# Side-chain replacements in a minibinder against a MaoC-like protein

The binder covers a mostly helical surface on a MaoC-like domain-containing protein from a Pyrinomonadaceae bacterium. Two stretches of target helix present phenylalanines and small side chains, interspersed with polar groups. The 74-residue minibinder meets them with its second and third helices and the connecting loop. Every structure and outcome here is computed, and none comes from a binding measurement.

Target sequence: MPYAGDYSFADLQEGMECEREYHVNAAVYNAFLETFGDTSRIHVDDAYAKANGFKGRIMHGAILNGFLSQFIGLHFPGPLGLLLTCDIRYLKPCYLGDKLRLKAKITQKLESRKVVVLDVSFYNEDQKYVAAKCRVKVAVMLN

Starting binder: SEEEDLKYILRELSEMEEFMVEFAKENGGDVEKVKEIFSRAKSFFRRNPEYGREGFEDFRFLLKDFLMAMILSS

Computed backbone of the complex, before any changes:
Amino acid sequence: MPYAGDYSFADLQEGMECEREYHVNAAVYNAFLETFGDTSRIHVDDAYAKANGFKGRIMHGAILNGFLSQFIGLHFPGPLGLLLTCDIRYLKPCYLGDKLRLKAKITQKLESRKVVVLDVSFYNEDQKYVAAKCRVKVAVMLN
Amino acid sequence: SEEEDLKYILRELSEMEEFMVEFAKENGGDVEKVKEIFSRAKSFFRRNPEYGREGFEDFRFLLKDFLMAMILSS
Repeated sequence: MPYAGDYSFADLQEGMECEREYHVNAAVYNAFLETFGDTSRIHVDDAYAKANGFKGRIMHGAILNGFLSQFIGLHFPGPLGLLLTCDIRYLKPCYLGDKLRLKAKITQKLESRKVVVLDVSFYNEDQKYVAAKCRVKVAVMLN
Repeated sequence: SEEEDLKYILRELSEMEEFMVEFAKENGGDVEKVKEIFSRAKSFFRRNPEYGREGFEDFRFLLKDFLMAMILSS
């Protein structure tokens, strides 16, 4: 995928925002299951998931961590960004085929450490709710 | 084509595997587990070539981040 951002630390300011769409497509969903082997019934069995009050199989929360890492490293701040910490709260499920909108906002810029703090949310556009909220610290490397 | 995409995907996975195996050795990680995970990833894309490069590109970053975290937490 092409880079969409390449921000230096100087380019980043508190209040800056960025959004990106992510798709829970079959490749990501199924590659994760088969590669990492976490085949808990809630993730692989539609009937079981429905019996437990869901619309069908639910996506592993860890996939959101991957989308977030890609966002940080390729888009905002981009290649100079290094994810230091990530606190994710998984609020509501994502399903195969769902479109997610990641919204990020820089809430702090720490000059001495060359670190920015971002608040990030994943809004599930198909289900109409916030699927996860994240707080991340990102070091911005020198070019 | 699906065949060209698959060749690209398998090459990229092999390059990443070489890197991640060395990373595991340097950080006391489980090298055999890393190899097993890459074997599963290659097998998946061989069986599902229709996902193409776009599907793989989304997955490769998840794979890299998950493996690095797994190795460093060991």

Each design is built on, and compared with, the best one so far, called the parent sequence. Replacements are always in the binder, and target residues are marked as such.

## p.Asp58Met + p.Phe66Leu

In helix 3, Asp58 hydrogen-bonds to target Asn25 and Phe66 rests against target Phe36. Once both are replaced, the predicted interaction stays about level with the parent sequence, which is retained. The variant cannot be placed reliably on the target, so the tie says little about either position.

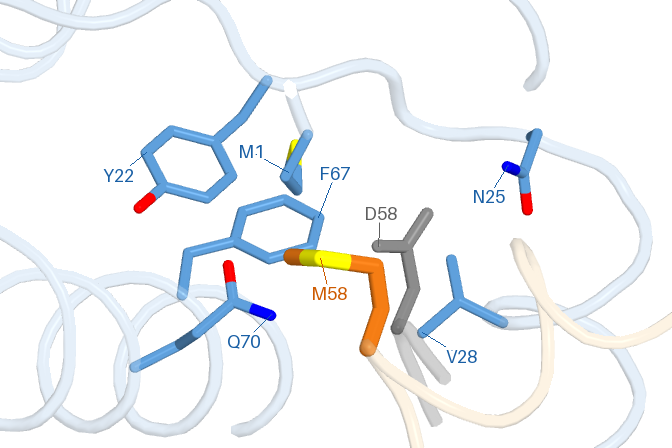
p.Asp58Met near target Asn25, Val28 and Phe67, with the old side chain gray, the new one orange and target residues blue. Dashes in these pictures mark polar contacts in a single prediction; a bond that most other predictions lack is treated as absent in the text.

## p.Phe45Tyr + p.Phe59Leu

Phe45 in helix 2 grazes target Ala31, while Phe59 in helix 3 lies against target Ala31 and Thr35. Following these replacements, predicted binding is reduced, and the pair is dropped. The binding geometry is uncertain. Leucine may fill the ring's space poorly, though the added hydroxyl at 45 could also be responsible.

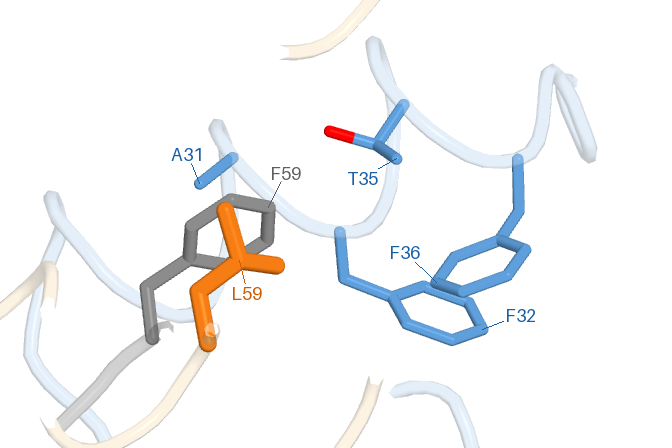
p.Phe59Leu beside target Ala31, Phe32, Thr35 and Phe36.

## p.Phe66Thr

This design changes only Phe66, a neighbor of target Phe36. With threonine in place, the binder is predicted to outperform the parent sequence by a wide margin, and it becomes the new parent.

Thr66 still touches target Phe36, now joined by binder Leu67. Binder Phe59 reaches target Phe32, and the backbone of binder Glu57 hydrogen-bonds to target Gln70. A smaller side chain plausibly lets helix 3 settle better against the target's rings.

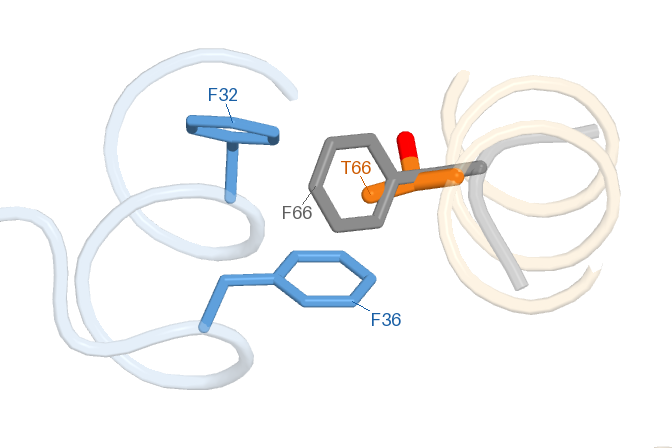
p.Phe66Thr beside target Phe32 and Phe36.

## p.Phe59Trp + p.Asp65Ser

Phe59 now contacts target Ala31, Phe32 and Thr35, and Asp65, also in helix 3, hydrogen-bonds to target Ser69. The pair makes predicted binding much weaker and is discarded. No dependable pose emerges. Tryptophan may be too bulky here, or serine too short to reach its partner.

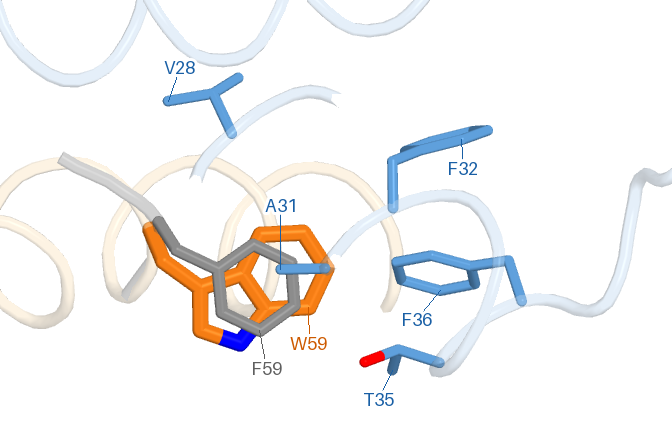
p.Phe59Trp among target Val28, Ala31, Phe32, Thr35 and Phe36.

## p.Phe44Ala

Phe44 in helix 2 spans target Asn30, Ala31 and Glu34. In the modelled complex, the alanine variant binds about as favorably as the parent sequence, so Phe44 stays.

Ala44 touches only target Glu34, while binder Ala41 picks up target Thr35, perhaps in partial compensation. The Glu57 backbone bond and the contact of Phe59 with target Phe32 also disappear. Neither these nor the ring at 44 seem essential.

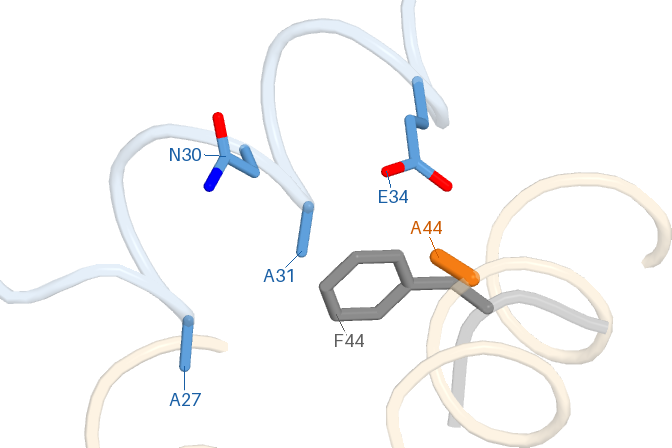
p.Phe44Ala facing target Ala27, Asn30, Ala31 and Glu34.

## p.Phe61Lys + p.Leu62Trp

In helix 3, Phe61 covers target Gln70 and Leu74, and Leu62 sits among target Phe32, Ile63 and Gly66. The predicted change in binding is a large decrease, and the parent sequence stands. The variant has no reliable placement. A charge against a leucine and a double ring in a confined space are both plausible liabilities.

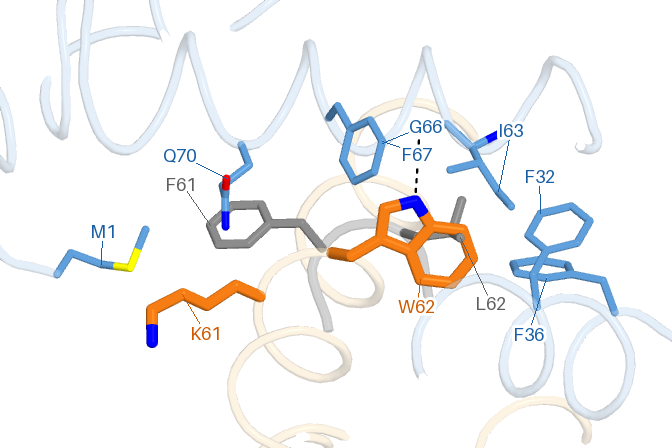
p.Phe61Lys + p.Leu62Trp near target Phe32, Ile63, Gly66, Phe67 and Gln70.

## p.Glu57Asn + p.Ala69Gln

Glu57 touches target Met1 and bonds through its backbone to target Gln70. Ala69, further along helix 3, has no steady partner. Once both replacements are made, the predicted interaction is strengthened, and this design becomes the parent sequence.

Asn57 only brushes target Gln70, and Gln69 only brushes target Asn65. These contacts do not explain the gain, and neither replacement can be credited alone.

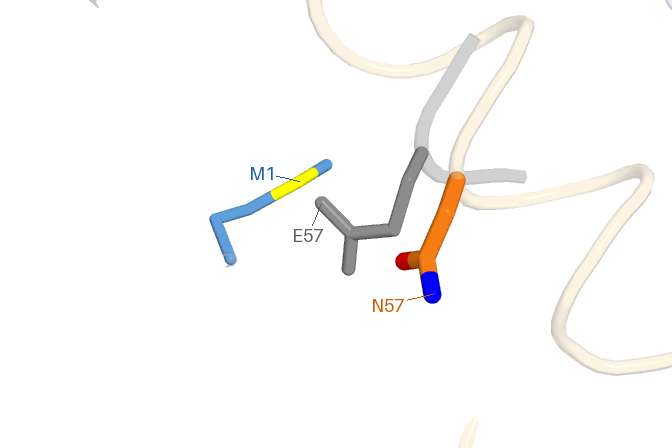
p.Glu57Asn near target Met1.

## p.Phe45Leu + p.Phe59Arg

Phe45 makes marginal contact with target Ala31, and Phe59 lies on target Ala31, Phe32 and Thr35. Following this pair, predicted binding falls sharply, and neither change is kept. The pose is unresolved. Arginine would bring a charge into largely nonpolar surroundings, while losing Phe45 might disturb the binder's own packing.

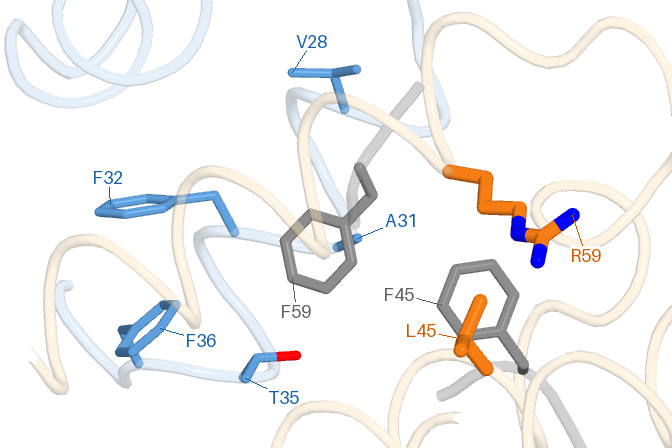
p.Phe45Leu + p.Phe59Arg laid onto the parent's pose, near target Ala31, Phe32, Thr35 and Phe36.

## p.Phe44Leu + p.Tyr51Arg

Phe44 contacts target Asn30, Ala31 and Glu34. Tyr51, in the loop, covers target Ala26 and Ala27 and hydrogen-bonds to target Asn30. With both replaced, the binder is predicted to fall far short of the parent sequence, which remains.

Leu44 keeps target Ala31 and Glu34, and Arg51 touches target Ala27 and bonds to its backbone, but neither holds target Asn30. Binder Asn57 gains a backbone bond to target Gln70, while Asp58 loses target Asn25 and Phe59 loses target Phe32. Since alanine is tolerated at 44, the tyrosine's removal is suspect, though leucine may carry its own cost.

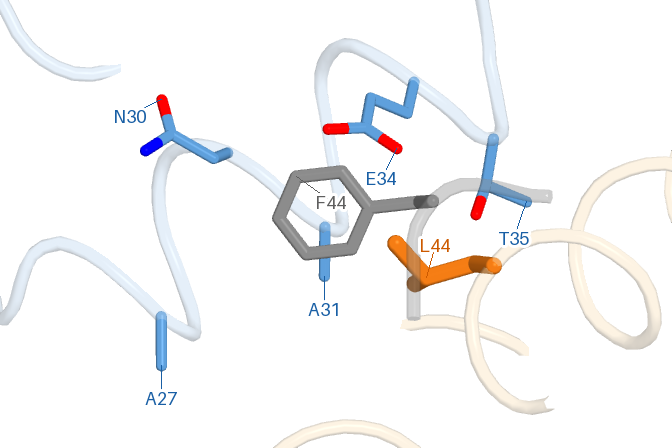
p.Phe44Leu facing target Ala27, Asn30, Ala31, Glu34 and Thr35.

## p.Asp58Arg + p.Leu63Lys

Asp58 bonds to target Asn25, and Leu63 in helix 3 leans on target Phe36. These replacements make predicted binding far weaker and are abandoned. No trustworthy complex forms in the model. Reversing the charge at 58 and adding one at a hydrophobic contact could each be harmful.

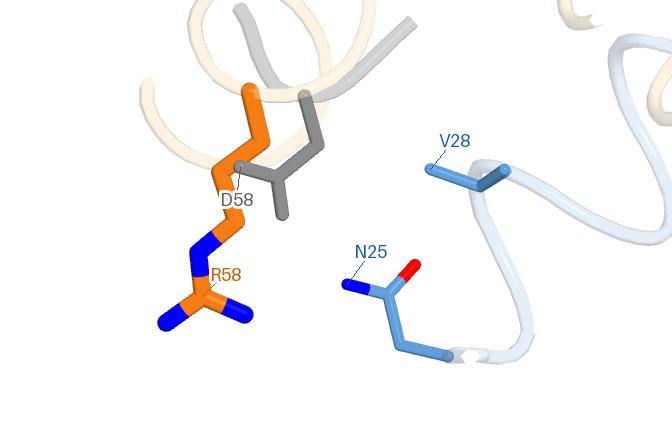
p.Asp58Arg laid onto the parent's pose, near target Asn25 and Val28.

## p.Ile37Ser + p.Asp58Ile

Ile37 in helix 2 contacts target Phe36, and Asp58 bonds to target Asn25. In complex with the target, this variant is predicted to bind less favorably than the parent sequence and is set aside.

Ser37 only skims target Thr35 and Phe36. Ile58 trades the hydrogen bond for contact with target Val28 and Phe67, while binder Phe59 and Asp65 lose packing on target Phe32 and Ser69, respectively. The new nonpolar contacts apparently do not repay these losses.

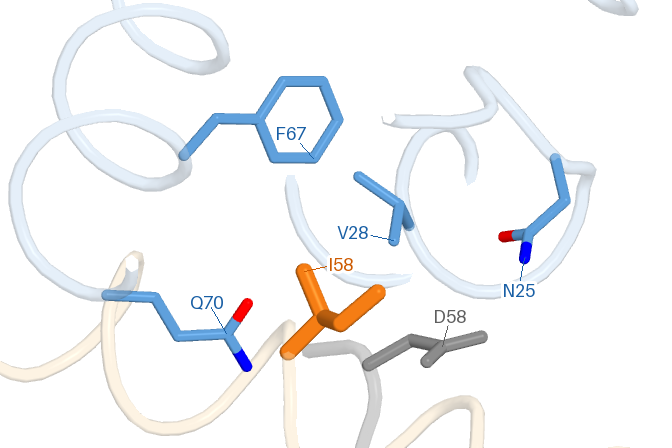
p.Asp58Ile among target Asn25, Val28, Phe67 and Gln70.

## p.Phe61Ile

Phe61 reaches target Met1, Gln70 and Leu74. The computed effect of isoleucine is a large loss of binding, so the ring stays. Ile61 retains only target Gln70. Hydrophobicity alone is evidently insufficient, and the short, branched side chain probably lacks the reach and flat face needed here.

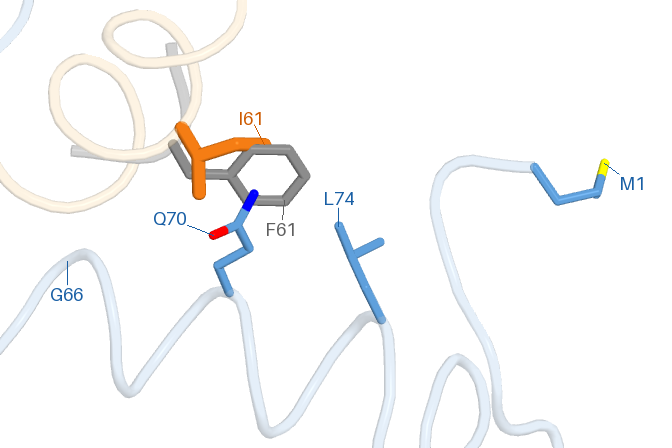
p.Phe61Ile near target Met1, Gly66, Gln70 and Leu74.

## p.Tyr51Trp + p.Asn57Phe

Tyr51 covers target Ala26 and Ala27 and bonds to target Asn30, while Asn57 lightly touches target Gln70. Once both are replaced, the predicted interaction is severely undermined, and the pair is rejected. The binder's placement is uncertain. Tryptophan lacks tyrosine's hydroxyl, but added bulk at either position might also interfere.

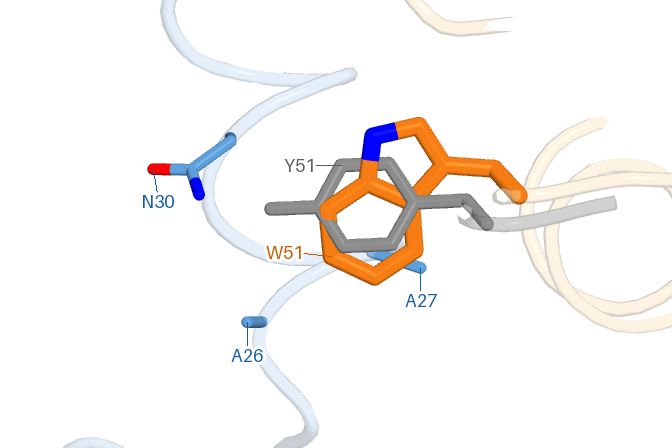
p.Tyr51Trp beside target Ala26, Ala27 and Asn30.

## p.Arg47His + p.Asp58Val

Arg47 in helix 2 forms a salt bridge with target Glu34, and Asp58 bonds to target Asn25. Following these replacements, modelled binding is reduced, and the parent sequence is unchanged.

His47 finds no steady partner. Val58 behaves like Ile58, touching target Val28 and Phe67 while the same Phe59 and Asp65 contacts lapse. Giving up two polar links probably accounts for the decline, in unknown shares.

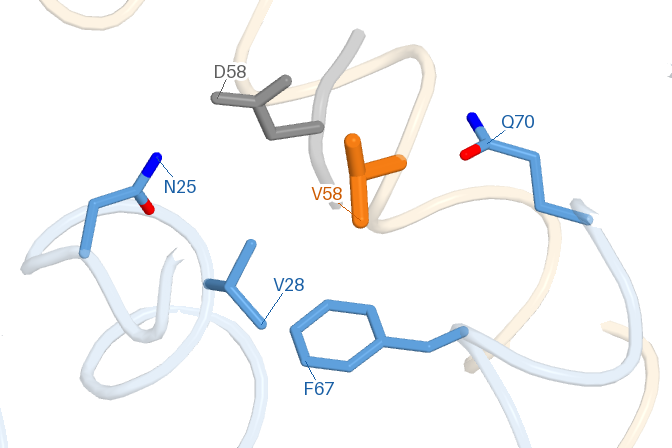
p.Asp58Val among target Asn25, Val28, Phe67 and Gln70.

## p.Leu63Met + p.Thr66Phe

Leu63 and Thr66 both touch target Phe36. With methionine at 63 and the original ring back at 66, the binder is predicted to underperform the parent sequence and is not carried forward.

Met63 keeps target Phe36, and binder Phe59 gains it, but binder Met70 loses it. Phe66 contacts target Phe32, Phe36 and Ala62. Broader contact need not mean a better fit: the result agrees with the earlier preference for threonine, although methionine may contribute.

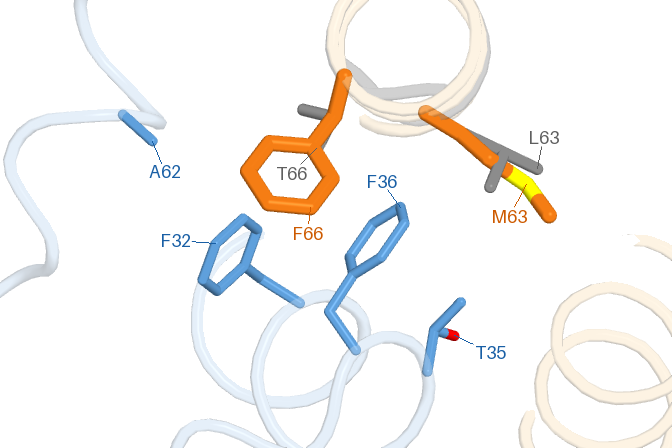
p.Leu63Met + p.Thr66Phe near target Phe32, Thr35, Phe36 and Ala62.

## p.Gly55Tyr

Gly55 in helix 3 just grazes target Ala27. Tyrosine makes predicted binding much weaker, so glycine is retained. The model offers no credible pose, but a ring may simply not fit where the two backbones pass close together.

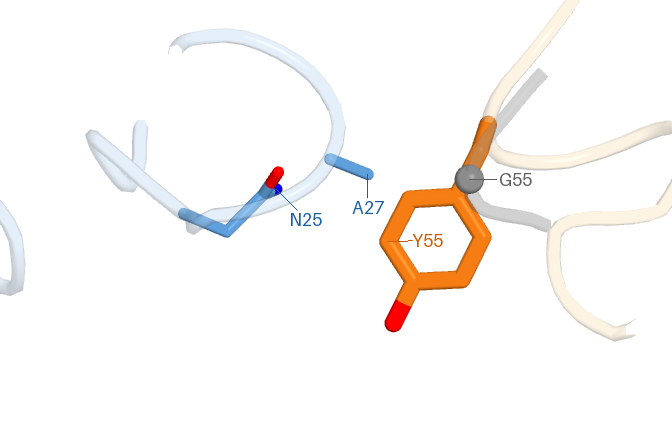
p.Gly55Tyr near target Asn25 and Ala27.

## p.Phe61Tyr + p.Leu62Val

Phe61 lies on target Met1, Gln70 and Leu74, and Leu62 on target Phe32, Ile63 and Gly66. In the computed complex, this variant binds far more favorably than the parent sequence and takes its place.

Tyr61 keeps target Gln70 and Leu74 but not Met1. Val62 retains leucine's partners and adds target Phe67, and binder Asp65 gains target Gly66. A shorter side chain at 62 may seat the helix closer while 61 remains aromatic, though the two effects cannot be separated.

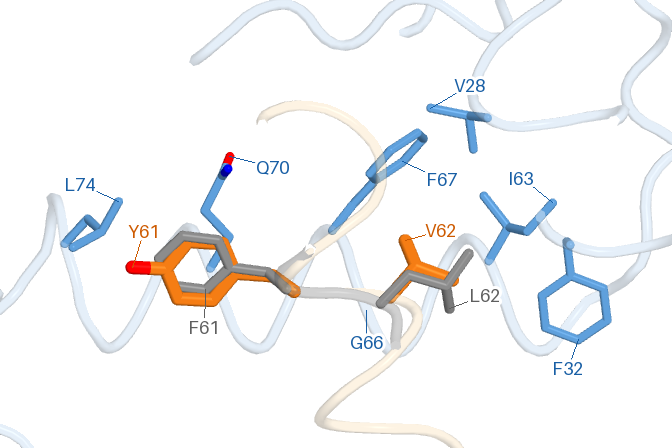
p.Phe61Tyr + p.Leu62Val among target Phe32, Ile63, Gly66, Phe67, Gln70 and Leu74.

## p.Phe44Leu + p.Asp58Asn

Phe44 spans target Asn30, Ala31 and Glu34, and Asp58 bonds to target Asn25. The predicted change in binding is a steep decrease, and the parent sequence is kept.

Leu44 again loses target Asn30, and Asn58 only brushes target Asn25, Val28, Phe67 and Gln70. Binder Asn57 gains a backbone bond to target Gln70, but the new contacts of Val62 and Asp65 vanish. The carboxylate may matter here, yet both Leu44 designs fare badly, so the cause stays open.

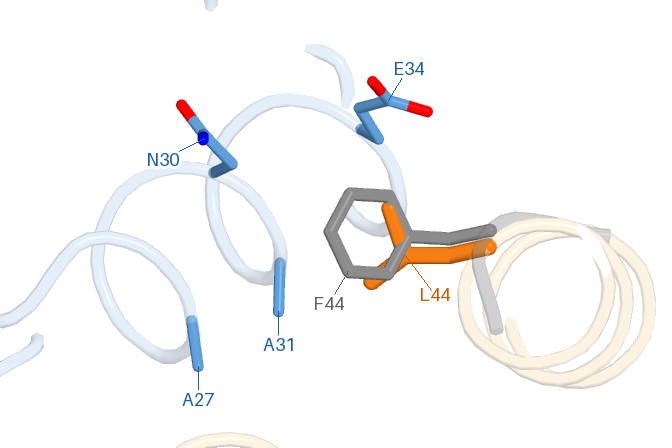
p.Phe44Leu facing target Ala27, Asn30, Ala31 and Glu34.

## The resulting design and what the target wants

The best design carries p.Glu57Asn + p.Phe61Tyr + p.Leu62Val + p.Phe66Thr + p.Ala69Gln. It is predicted to bind far better than the starting binder, with a confidently modelled interface.

Final binder: SEEEDLKYILRELSEMEEFMVEFAKENGGDVEKVKEIFSRAKSFFRRNPEYGREGFNDFRYVLKDTLMQMILSS

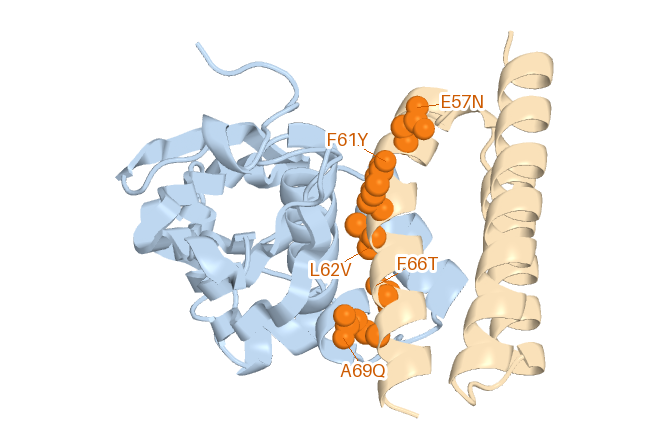
The final complex, with the target pale blue, the binder pale orange and side chains that differ from the start as orange spheres.

The predictions favor a close-fitting hydrophobic center. Binder Ile37, Leu63, Thr66, Leu67 and Met70 surround target Phe36, while Phe59, Val62 and Thr66 meet target Phe32. Compact side chains suit 66 and probably 62. Position 61 favors an aromatic ring over target Gln70 and Leu74, and 55 appears to need little bulk. Phenylalanine remains the safest choice at 59, whereas 44 tolerates alanine.

Around this center, the predictions favor keeping Arg47 for target Glu34, Tyr51 for target Asn30 and Asp58 for target Asn25. That evidence comes from paired replacements, including one uncertain tie with Met58. The computed results argue against isoleucine at 61 and large rings at 55 or 66 and, more tentatively, against tryptophan at 59 or 62, leucine at 44, and positive charges at 59, 61 or 63.